# A helical minibinder on the loops of an FHA domain-containing protein

The starting design was a 78-residue minibinder that laid its second and third helices across a loop-rich face of its target, an FHA domain-containing protein.

Target sequence: MSVTFVMEFSDGQRVESSGSGVVGRNPVVHTPGTEFDDPASVELITVADDAKSVSRTHLAFGRYDDVFWVMDLGSANGTTITYPGEGTFACDPNTRHEVDPGSIVRFGNSSFVLSRR

Starting binder: NLANLSTEEKVEVMKRRIREFIEEFKEMKGSLLEFRFMMQRLMRALFKELGPDAEELQEMQRIFREFRKEFERELEQQ

Co-folded model of the target and the binder:
């Protein structure tokens, strides 16, 4: 059975994913710096962002084997990962970063907690 | 206990471990994606061992990023 990751967003959304996608205030699939194997199956996740702290297409996510990754797409406010029991690490733009279950991914004033089913 | 090292000593331990990893990775002939994930894993292991405070963490992350970018440029030139 393939691994399913769950993203619990700070705006109350709960998204289950076994593939890849993008997250933002108004995200689009054709974002420079991203390459998806199957664009038709790419998830678009829109987050509530009254403060306009989240870029239109802020970060991409996906998996490599059984590892979930995120990639900041050159966002205005950046992306960070806080791993369980560790400090907070800043993502380099346009670079995939592994995310462990239990981690918090922060982007602008928004965030999600990653879990694995 | 490596957490008791001075900031300068922690940085030097980190630099030595990064250089050793890069030498081993060159022998593996791995991909750029594999390099990036393995460097992230190395960074997290080192920070757990060295126990940096918040200020030290920021400086060590900066140095780590510079090493990663330098070697990535070497890979792209090959």
């Amino acid at each position: 059975m393939s691994v399913t990751f769950v993203m619990e967003f700070s705006d109350g959304q709960r998204v289950e994913s076994s593939g890849s996608g993008v997250v933002g205030r108004n995200p689009v699939v054709h974002t420079p710096g991203t390459e998806f194997d199957d664009p038709a199956s790419v998830e678009l996740i829109t987050v509530a962002d009254d403060a306009k702290s989240v870029s239109r297409t802020h970060l991409a996510f996906g998996r490599y084997d059984d590892v979930f990754w995120v990639m900041d797409l050159g966002s205005a406010n950046g992306t960070t990962i806080t791993y369980p029991g560790e400090g907070t690490f800043a993502c380099d733009p346009n670079t995939r970063h592994e995310v462990d279950p239990g981690s918090i991914v922060r982007f602008g004033n928004s965030s999600f907690v990653l879990s694995r089913r | 206990n490596l957490a008791n090292l001075s900031t300068e000593e922690k940085v030097e331990v980190m630099k030595r471990r990064i250089r050793e990893f890069i030498e081993e990775f060159k022998e593996m002939k791995g991909s750029l994606l594999e390099f990036r994930f393995m460097m992230q894993r190395l960074m997290r292991a080192l920070f757990k061992e060295l126990g940096p405070d918040a200020e030290e963490l920021q400086e060590m992350q900066r140095i780590f990023r510079e090493f990663r970018k330098e070697f990535e440029r070497e890979l792209e030139q090959q």

Helix 2 supplied most of the interface. At one end, binder L33 and F37 rested against target Y64 and R96. In the middle, binder Q40 met target H97 and the E98 backbone, while binder R41 formed a salt bridge with that glutamate. Farther along, binder M43, R44 and F47 gathered around target F89, with the arginine also reaching target Y83, E86 and D100. From helix 3, binder Q61 met target T88 and F89, and binder R65 and R68 paired with target D92.

All structures and binding effects here were computed, and none was tested by experiment. Each mutant was built on the best design so far, the incumbent, and compared with it.

## The edge around target R96

The first mutant modeled was R36Q+R65S, and it appeared to enhance binding. On helix 2, R36 had only grazed target T95, whereas glutamine settled against it and hydrogen-bonded to the target R96 backbone. On helix 3, serine replaced R65's packing and salt bridge at target D92 with a hydrogen bond. Binder F37 also gained contact with target V67, and binder R68 with target T95. Shorter, neutral side chains may have let the helices seat better, though neither substitution was tested alone. Both were carried forward.

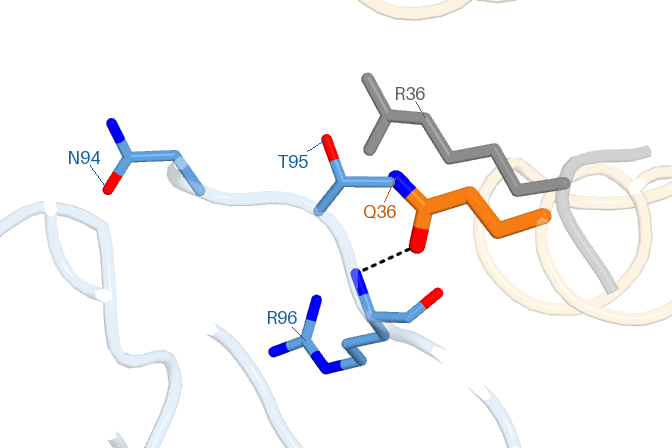
R36Q beside target N94, T95 and R96, with the old side chain in gray, the new one in orange and target residues in blue. Each close-up shows one of several predicted models, with close polar atoms joined by dashes; the discussion ignores those that don't recur across predictions.

In silico, L33V was expected to raise affinity, and it joined the incumbent. Valine lay against target Y64 and R96 just as leucine had, so the contacts did not explain the gain. The more compact hydrophobic side chain may simply have fitted this end of helix 2 better.

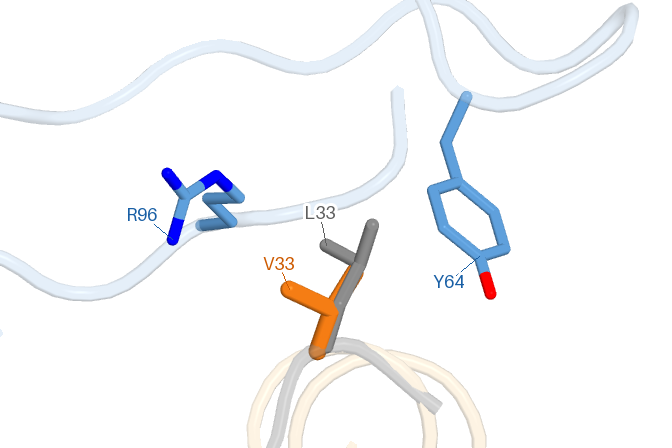
L33V next to target Y64 and R96.

## The loop from target Y83 to T95

Predicted affinity after Q61G stood far below the incumbent's. The glutamine had reached from helix 3 to lean on target F89 and hydrogen-bond to the backbone of target T88 and A90. Glycine, lacking a side chain, held no lasting contact, and hydrogen bonds rearranged around binder E34, Q36 and Q40. The amide had probably helped fasten helix 3 to the loop.

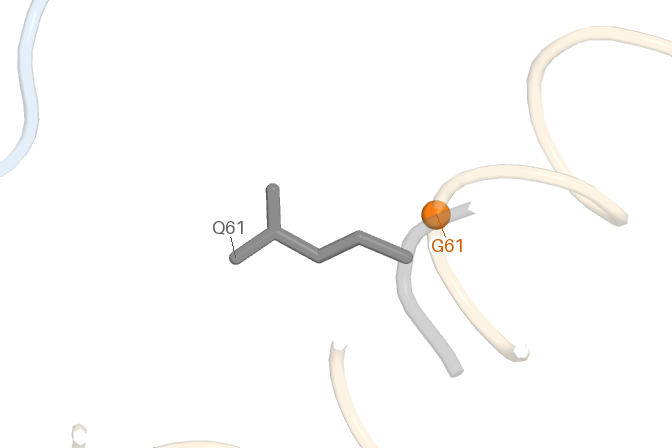
Q61G, with the old binder laid onto the new pose and no target residue near enough to draw.

With the incumbent as the baseline, R44G sharply lowered predicted affinity. This helix 2 arginine had lain against target Y83 and F89 while forming salt bridges with target E86 and D100, a natural match for a patch both aromatic and acidic. With glycine, the binder could not be placed reliably, suggesting that an anchor had been removed.

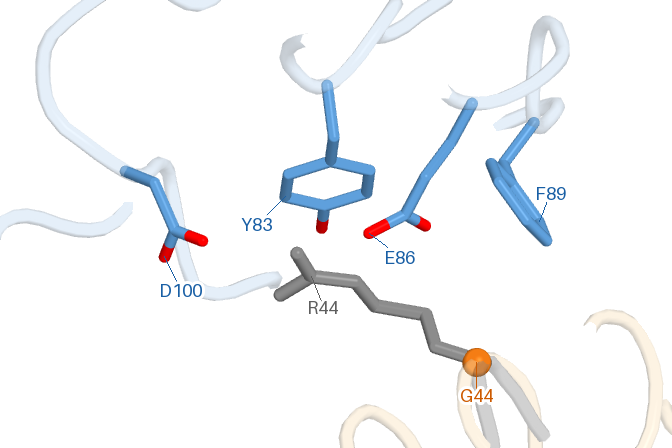
R44G laid onto the earlier design's pose, among target Y83, E86, F89 and D100.

When Q61H was modeled, it appeared to impair binding. Histidine only brushed target A90 and D92, giving up glutamine's backbone hydrogen bonds and its contact with target F89. Binder R68 also stopped packing against target D92. Although histidine is polar, its rigid ring probably could not put a donor or acceptor where the loop needed one.

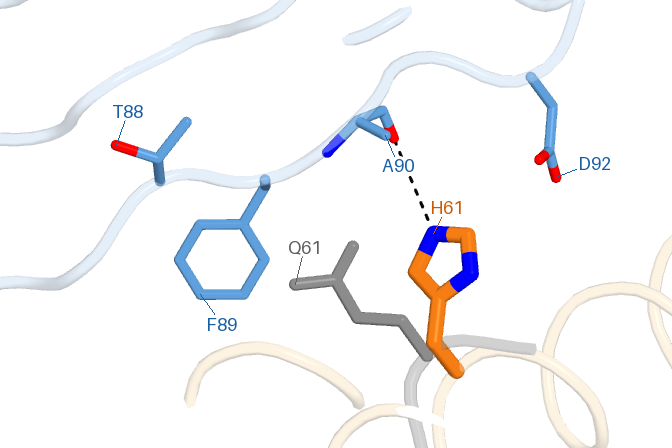
Q61H near target T88, F89, A90 and D92.

The calculations pointed to lower affinity for R68W, on helix 3. Arginine had formed a salt bridge with target D92 and a hydrogen bond with target T95. Tryptophan covered both residues and reached target H97, but made neither polar interaction, and the hydrogen bonds of binder Q36 and Q40 were disturbed. The added aromatic surface apparently did not repay those changes.

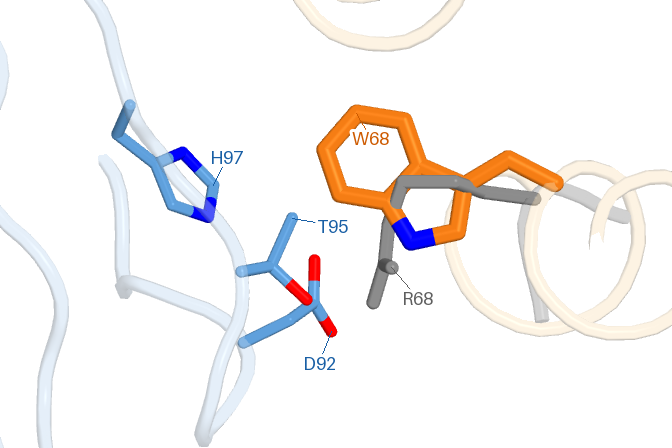
R68W with target D92, T95 and H97.

Computed affinity after R44T fell far below that of the incumbent. No trustworthy bound arrangement emerged, so there were no new contacts to read. Short and uncharged, threonine presumably could neither span target Y83 and F89 nor pair with the nearby acids as arginine had.

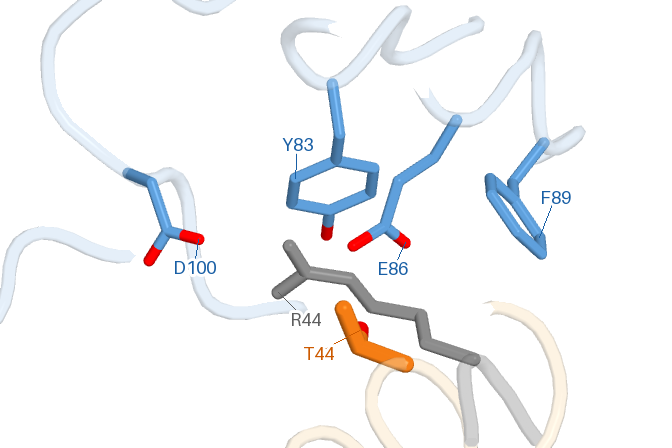
R44T with target Y83, E86, F89 and D100.

Relative to the incumbent, M43D lowered predicted affinity. Methionine had rested on target F89 from helix 2, whereas aspartate found no steady partner, and hydrogen bonding shifted at binder Q36 and Q40. A short carboxylate that prefers water was probably a poor neighbor for a phenyl ring.

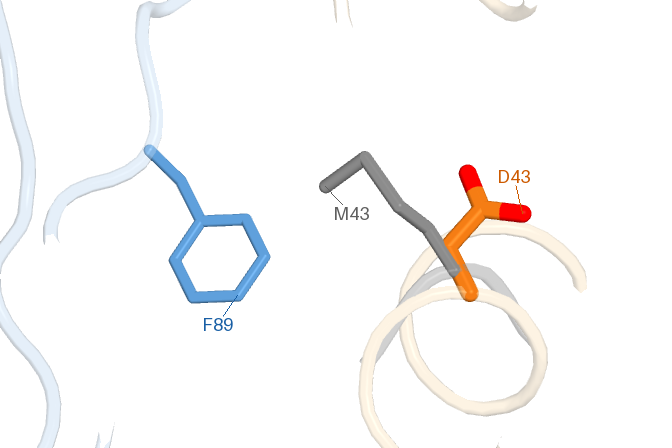
M43D beside target F89.

## The flanks at target E98 and T88

The next mutant modeled, R41N, appeared to weaken binding. The salt bridge from helix 2 to target E98 dwindled to a glancing touch, as might be expected from a shorter, neutral side chain. Binder R68 also lost its packing against target D92 and its hold on target T95, so the cost may not have been entirely local.

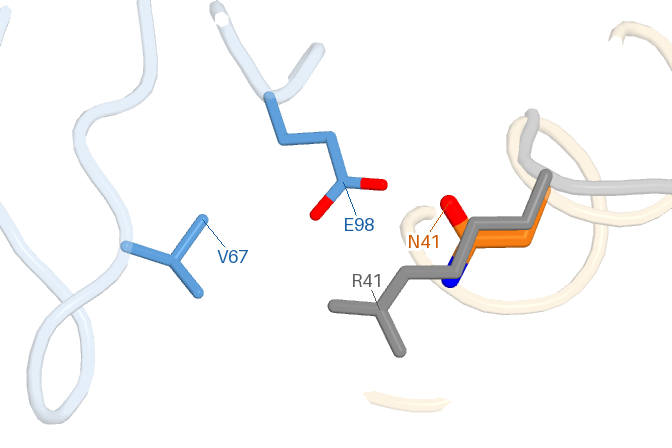
R41N near target V67 and E98.

In silico, L57N left affinity about unchanged, and it was not kept. Leucine at this helix 3 position had only skimmed target T88, and asparagine did the same. With so little contact, trading a hydrophobic side chain for a polar one seemed to matter little.

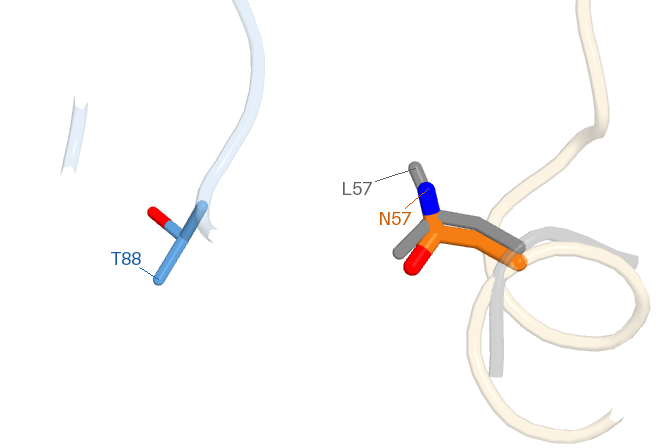
L57N beside target T88.

## Around target F89

Predicted affinity after R44M stood far below the incumbent's. Methionine kept contact with target Y83 and F89 and lay against target E86, but the salt bridges to target E86 and D100 were gone. Binder Q61 also lost its hydrogen bond to target A90. A long, greasy side chain apparently met only part of this site's needs.

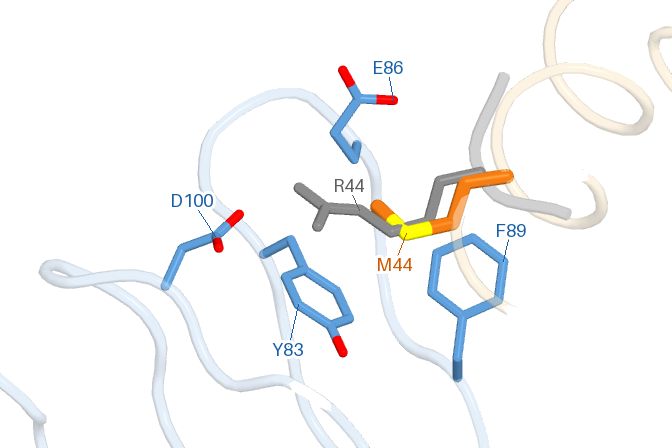
R44M among target Y83, E86, F89 and D100.

Against the same baseline, Q61L reduced computed affinity. Leucine is close to glutamine in size, but its side chain cannot hydrogen-bond to the backbone of target T88 or A90, and it did not even stay on target F89. That suggested the polar tip mattered more than bulk.

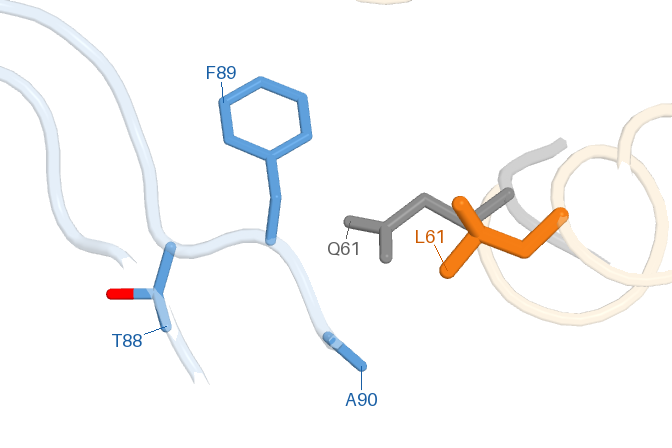
Q61L near target T88, F89 and A90.

Modeling R44K suggested severely impaired binding. Lysine preserved the salt bridges to target E86 and D100 and still met target Y83, but no longer lay on target F89. Binder F37 also lost contact with target E98. Taken with the methionine result, this implied that the site needed charge and broad packing together, which arginine's flat guanidinium group can provide.

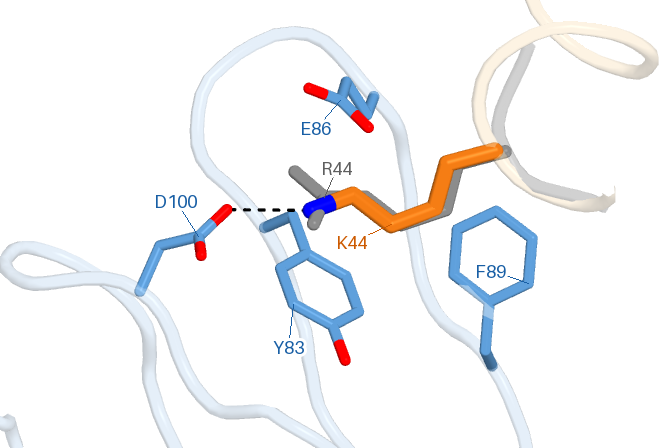
R44K among target Y83, E86, F89 and D100.

L57H was predicted to raise affinity, and this mutant became the incumbent. Where leucine had merely grazed target T88, histidine settled against target F89. A ring meeting a ring may explain why it helped when asparagine, which never engaged that phenylalanine, did not. The gain came even though binder R68 lost its packing against target D92 and its contacts with target T95.

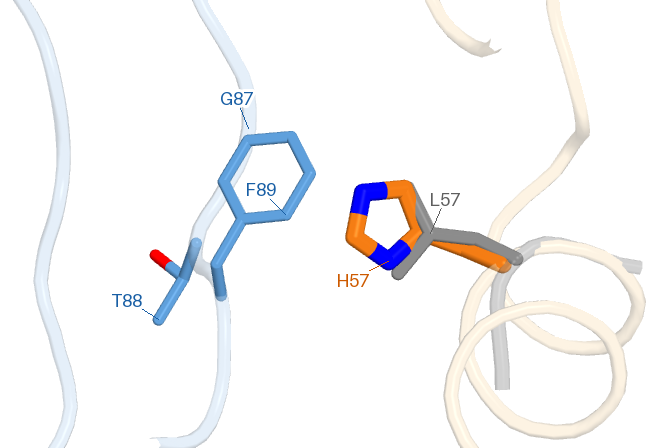
L57H beside target G87, T88 and F89.

Computed affinity after A54E+Q61E stood about level with the new incumbent's, and the pair was not adopted. Position 54 on helix 3 had no stable target contact before or after. Binder E61 retained the backbone hydrogen bond to target A90 but let go of target T88 and F89. Elsewhere, binder K48 lost its salt bridge with target E86, and binder R68 regained contact with target T95. Glutamate may have stood in for glutamine through its similar shape, although it was never tested alone.

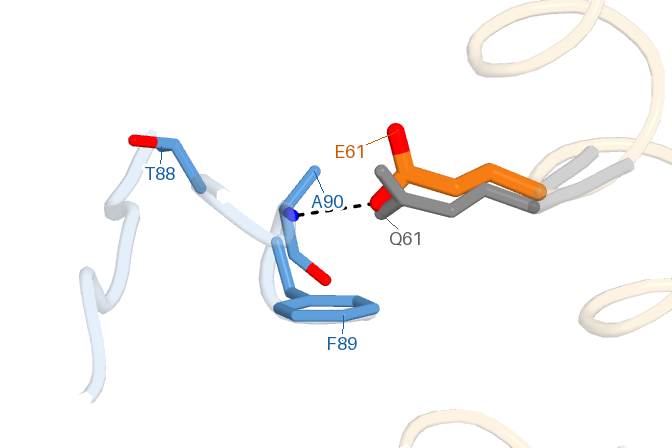
Q61E near target T88, F89 and A90.

With the incumbent as the reference, Q40F lowered predicted affinity. In the middle of helix 2, glutamine had hydrogen-bonded to target Y83 and H97. Phenylalanine pressed against both, and against target F89, but could not replace those bonds, and binder Q61 lost its bond to target T88. Despite the aromatic surroundings, this spot seemed to prefer a partner for the polar groups of tyrosine and histidine.

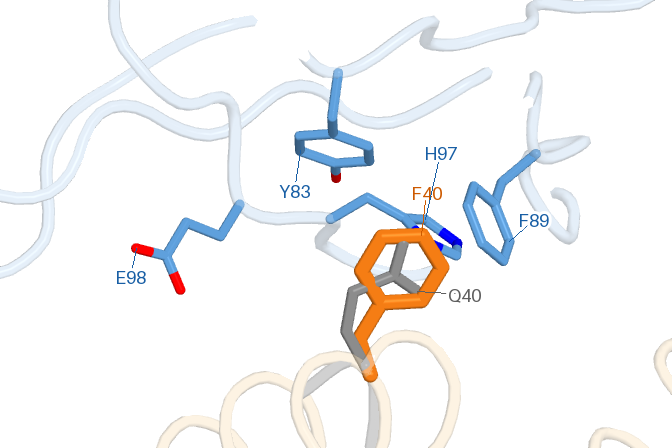
Q40F among target Y83, F89, H97 and E98.

In the model, Q61R appeared to weaken binding greatly. Arginine made only passing contact with target T88 and A90, without glutamine's backbone hydrogen bonds, and both it and binder H57 were off target F89. The longer side chain may have disrupted its neighbor as well as missing the loop.

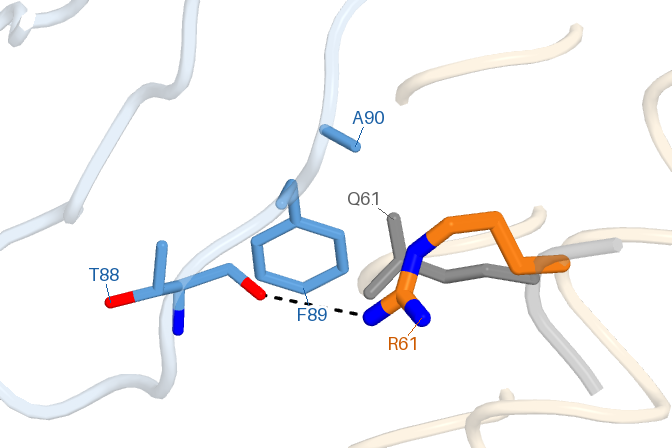
Q61R near target T88, F89 and A90.

In silico, R44P was expected to cut affinity steeply. As with glycine and threonine, no dependable placement on the target was found. Proline offered none of arginine's charge or reach toward the aromatic and acidic patch, and it may also have distorted helix 2, since it cannot donate a backbone hydrogen bond.

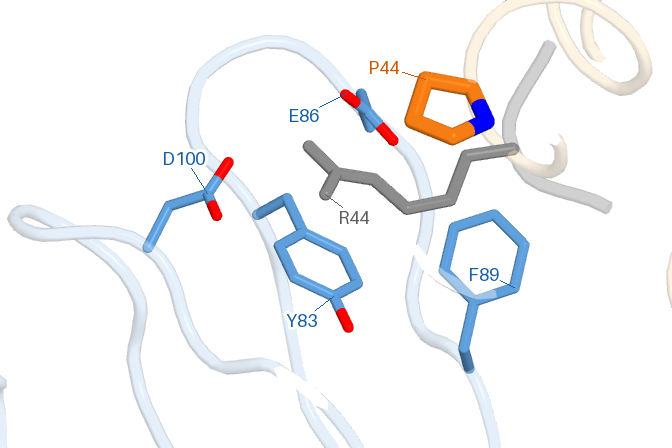
R44P laid onto the earlier design's pose, with target Y83, E86, F89 and D100.

Predicted affinity after M43Q+K69I came in below the incumbent's. Glutamine still touched target F89 as methionine had, while isoleucine on helix 3 dropped lysine's faint contact with target D92. Binder H57 and Q61 both came away from target F89, and the latter lost its hydrogen bond to target T88. A more polar residue at 43 may have loosened this cluster, but the effects of the substitutions could not be separated.

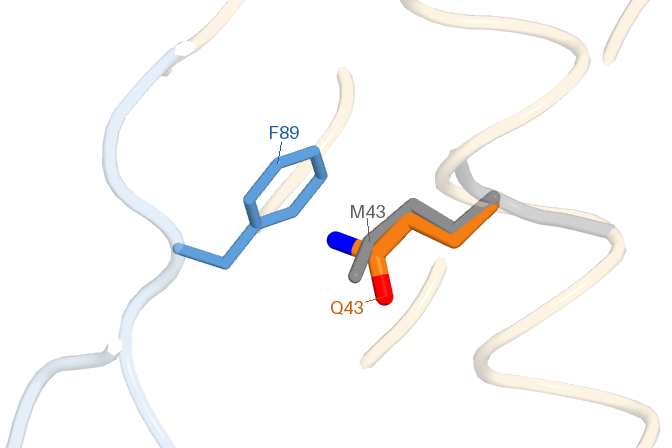
M43Q beside target F89.

## The whole interface

The best design carried L33V+R36Q+L57H+R65S. It was predicted to bind far better than the starting design, and its interface was modeled with confidence.

Final binder: NLANLSTEEKVEVMKRRIREFIEEFKEMKGSLVEFQFMMQRLMRALFKELGPDAEEHQEMQRIFSEFRKEFERELEQQ

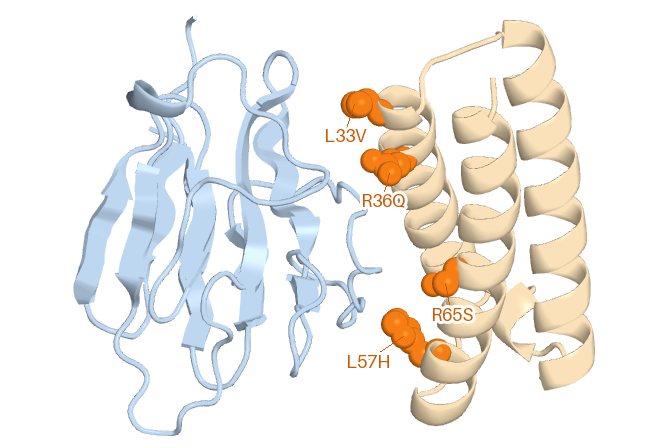
The final complex, with the target in pale blue, the binder in pale orange and side chains that differ from the start as orange spheres.

Above all, the predictions favored arginine at binder position 44, lying on target Y83 and F89 while pairing with target E86 and D100. Every replacement tried, even lysine, fared far worse. At binder position 61 they favored a glutamine-shaped side chain able to hydrogen-bond to the loop backbone, particularly at target A90. Around target F89, the preferred design placed nonpolar or aromatic side chains: binder M43, H57 and the never-varied F47.

Beyond that center, the models favored a hydrogen-bonding glutamine at binder 40, a compact valine at 33, and arginines at 41 and 68 facing target E98 and D92, respectively. Binder Q36 and S65 were favored as a pair. The predictions argued against trading polar interactions for aromatic bulk at binder 40 or 68, placing an acid at 43, removing the charge at 41, or putting anything at 61 that let go of the target's backbone.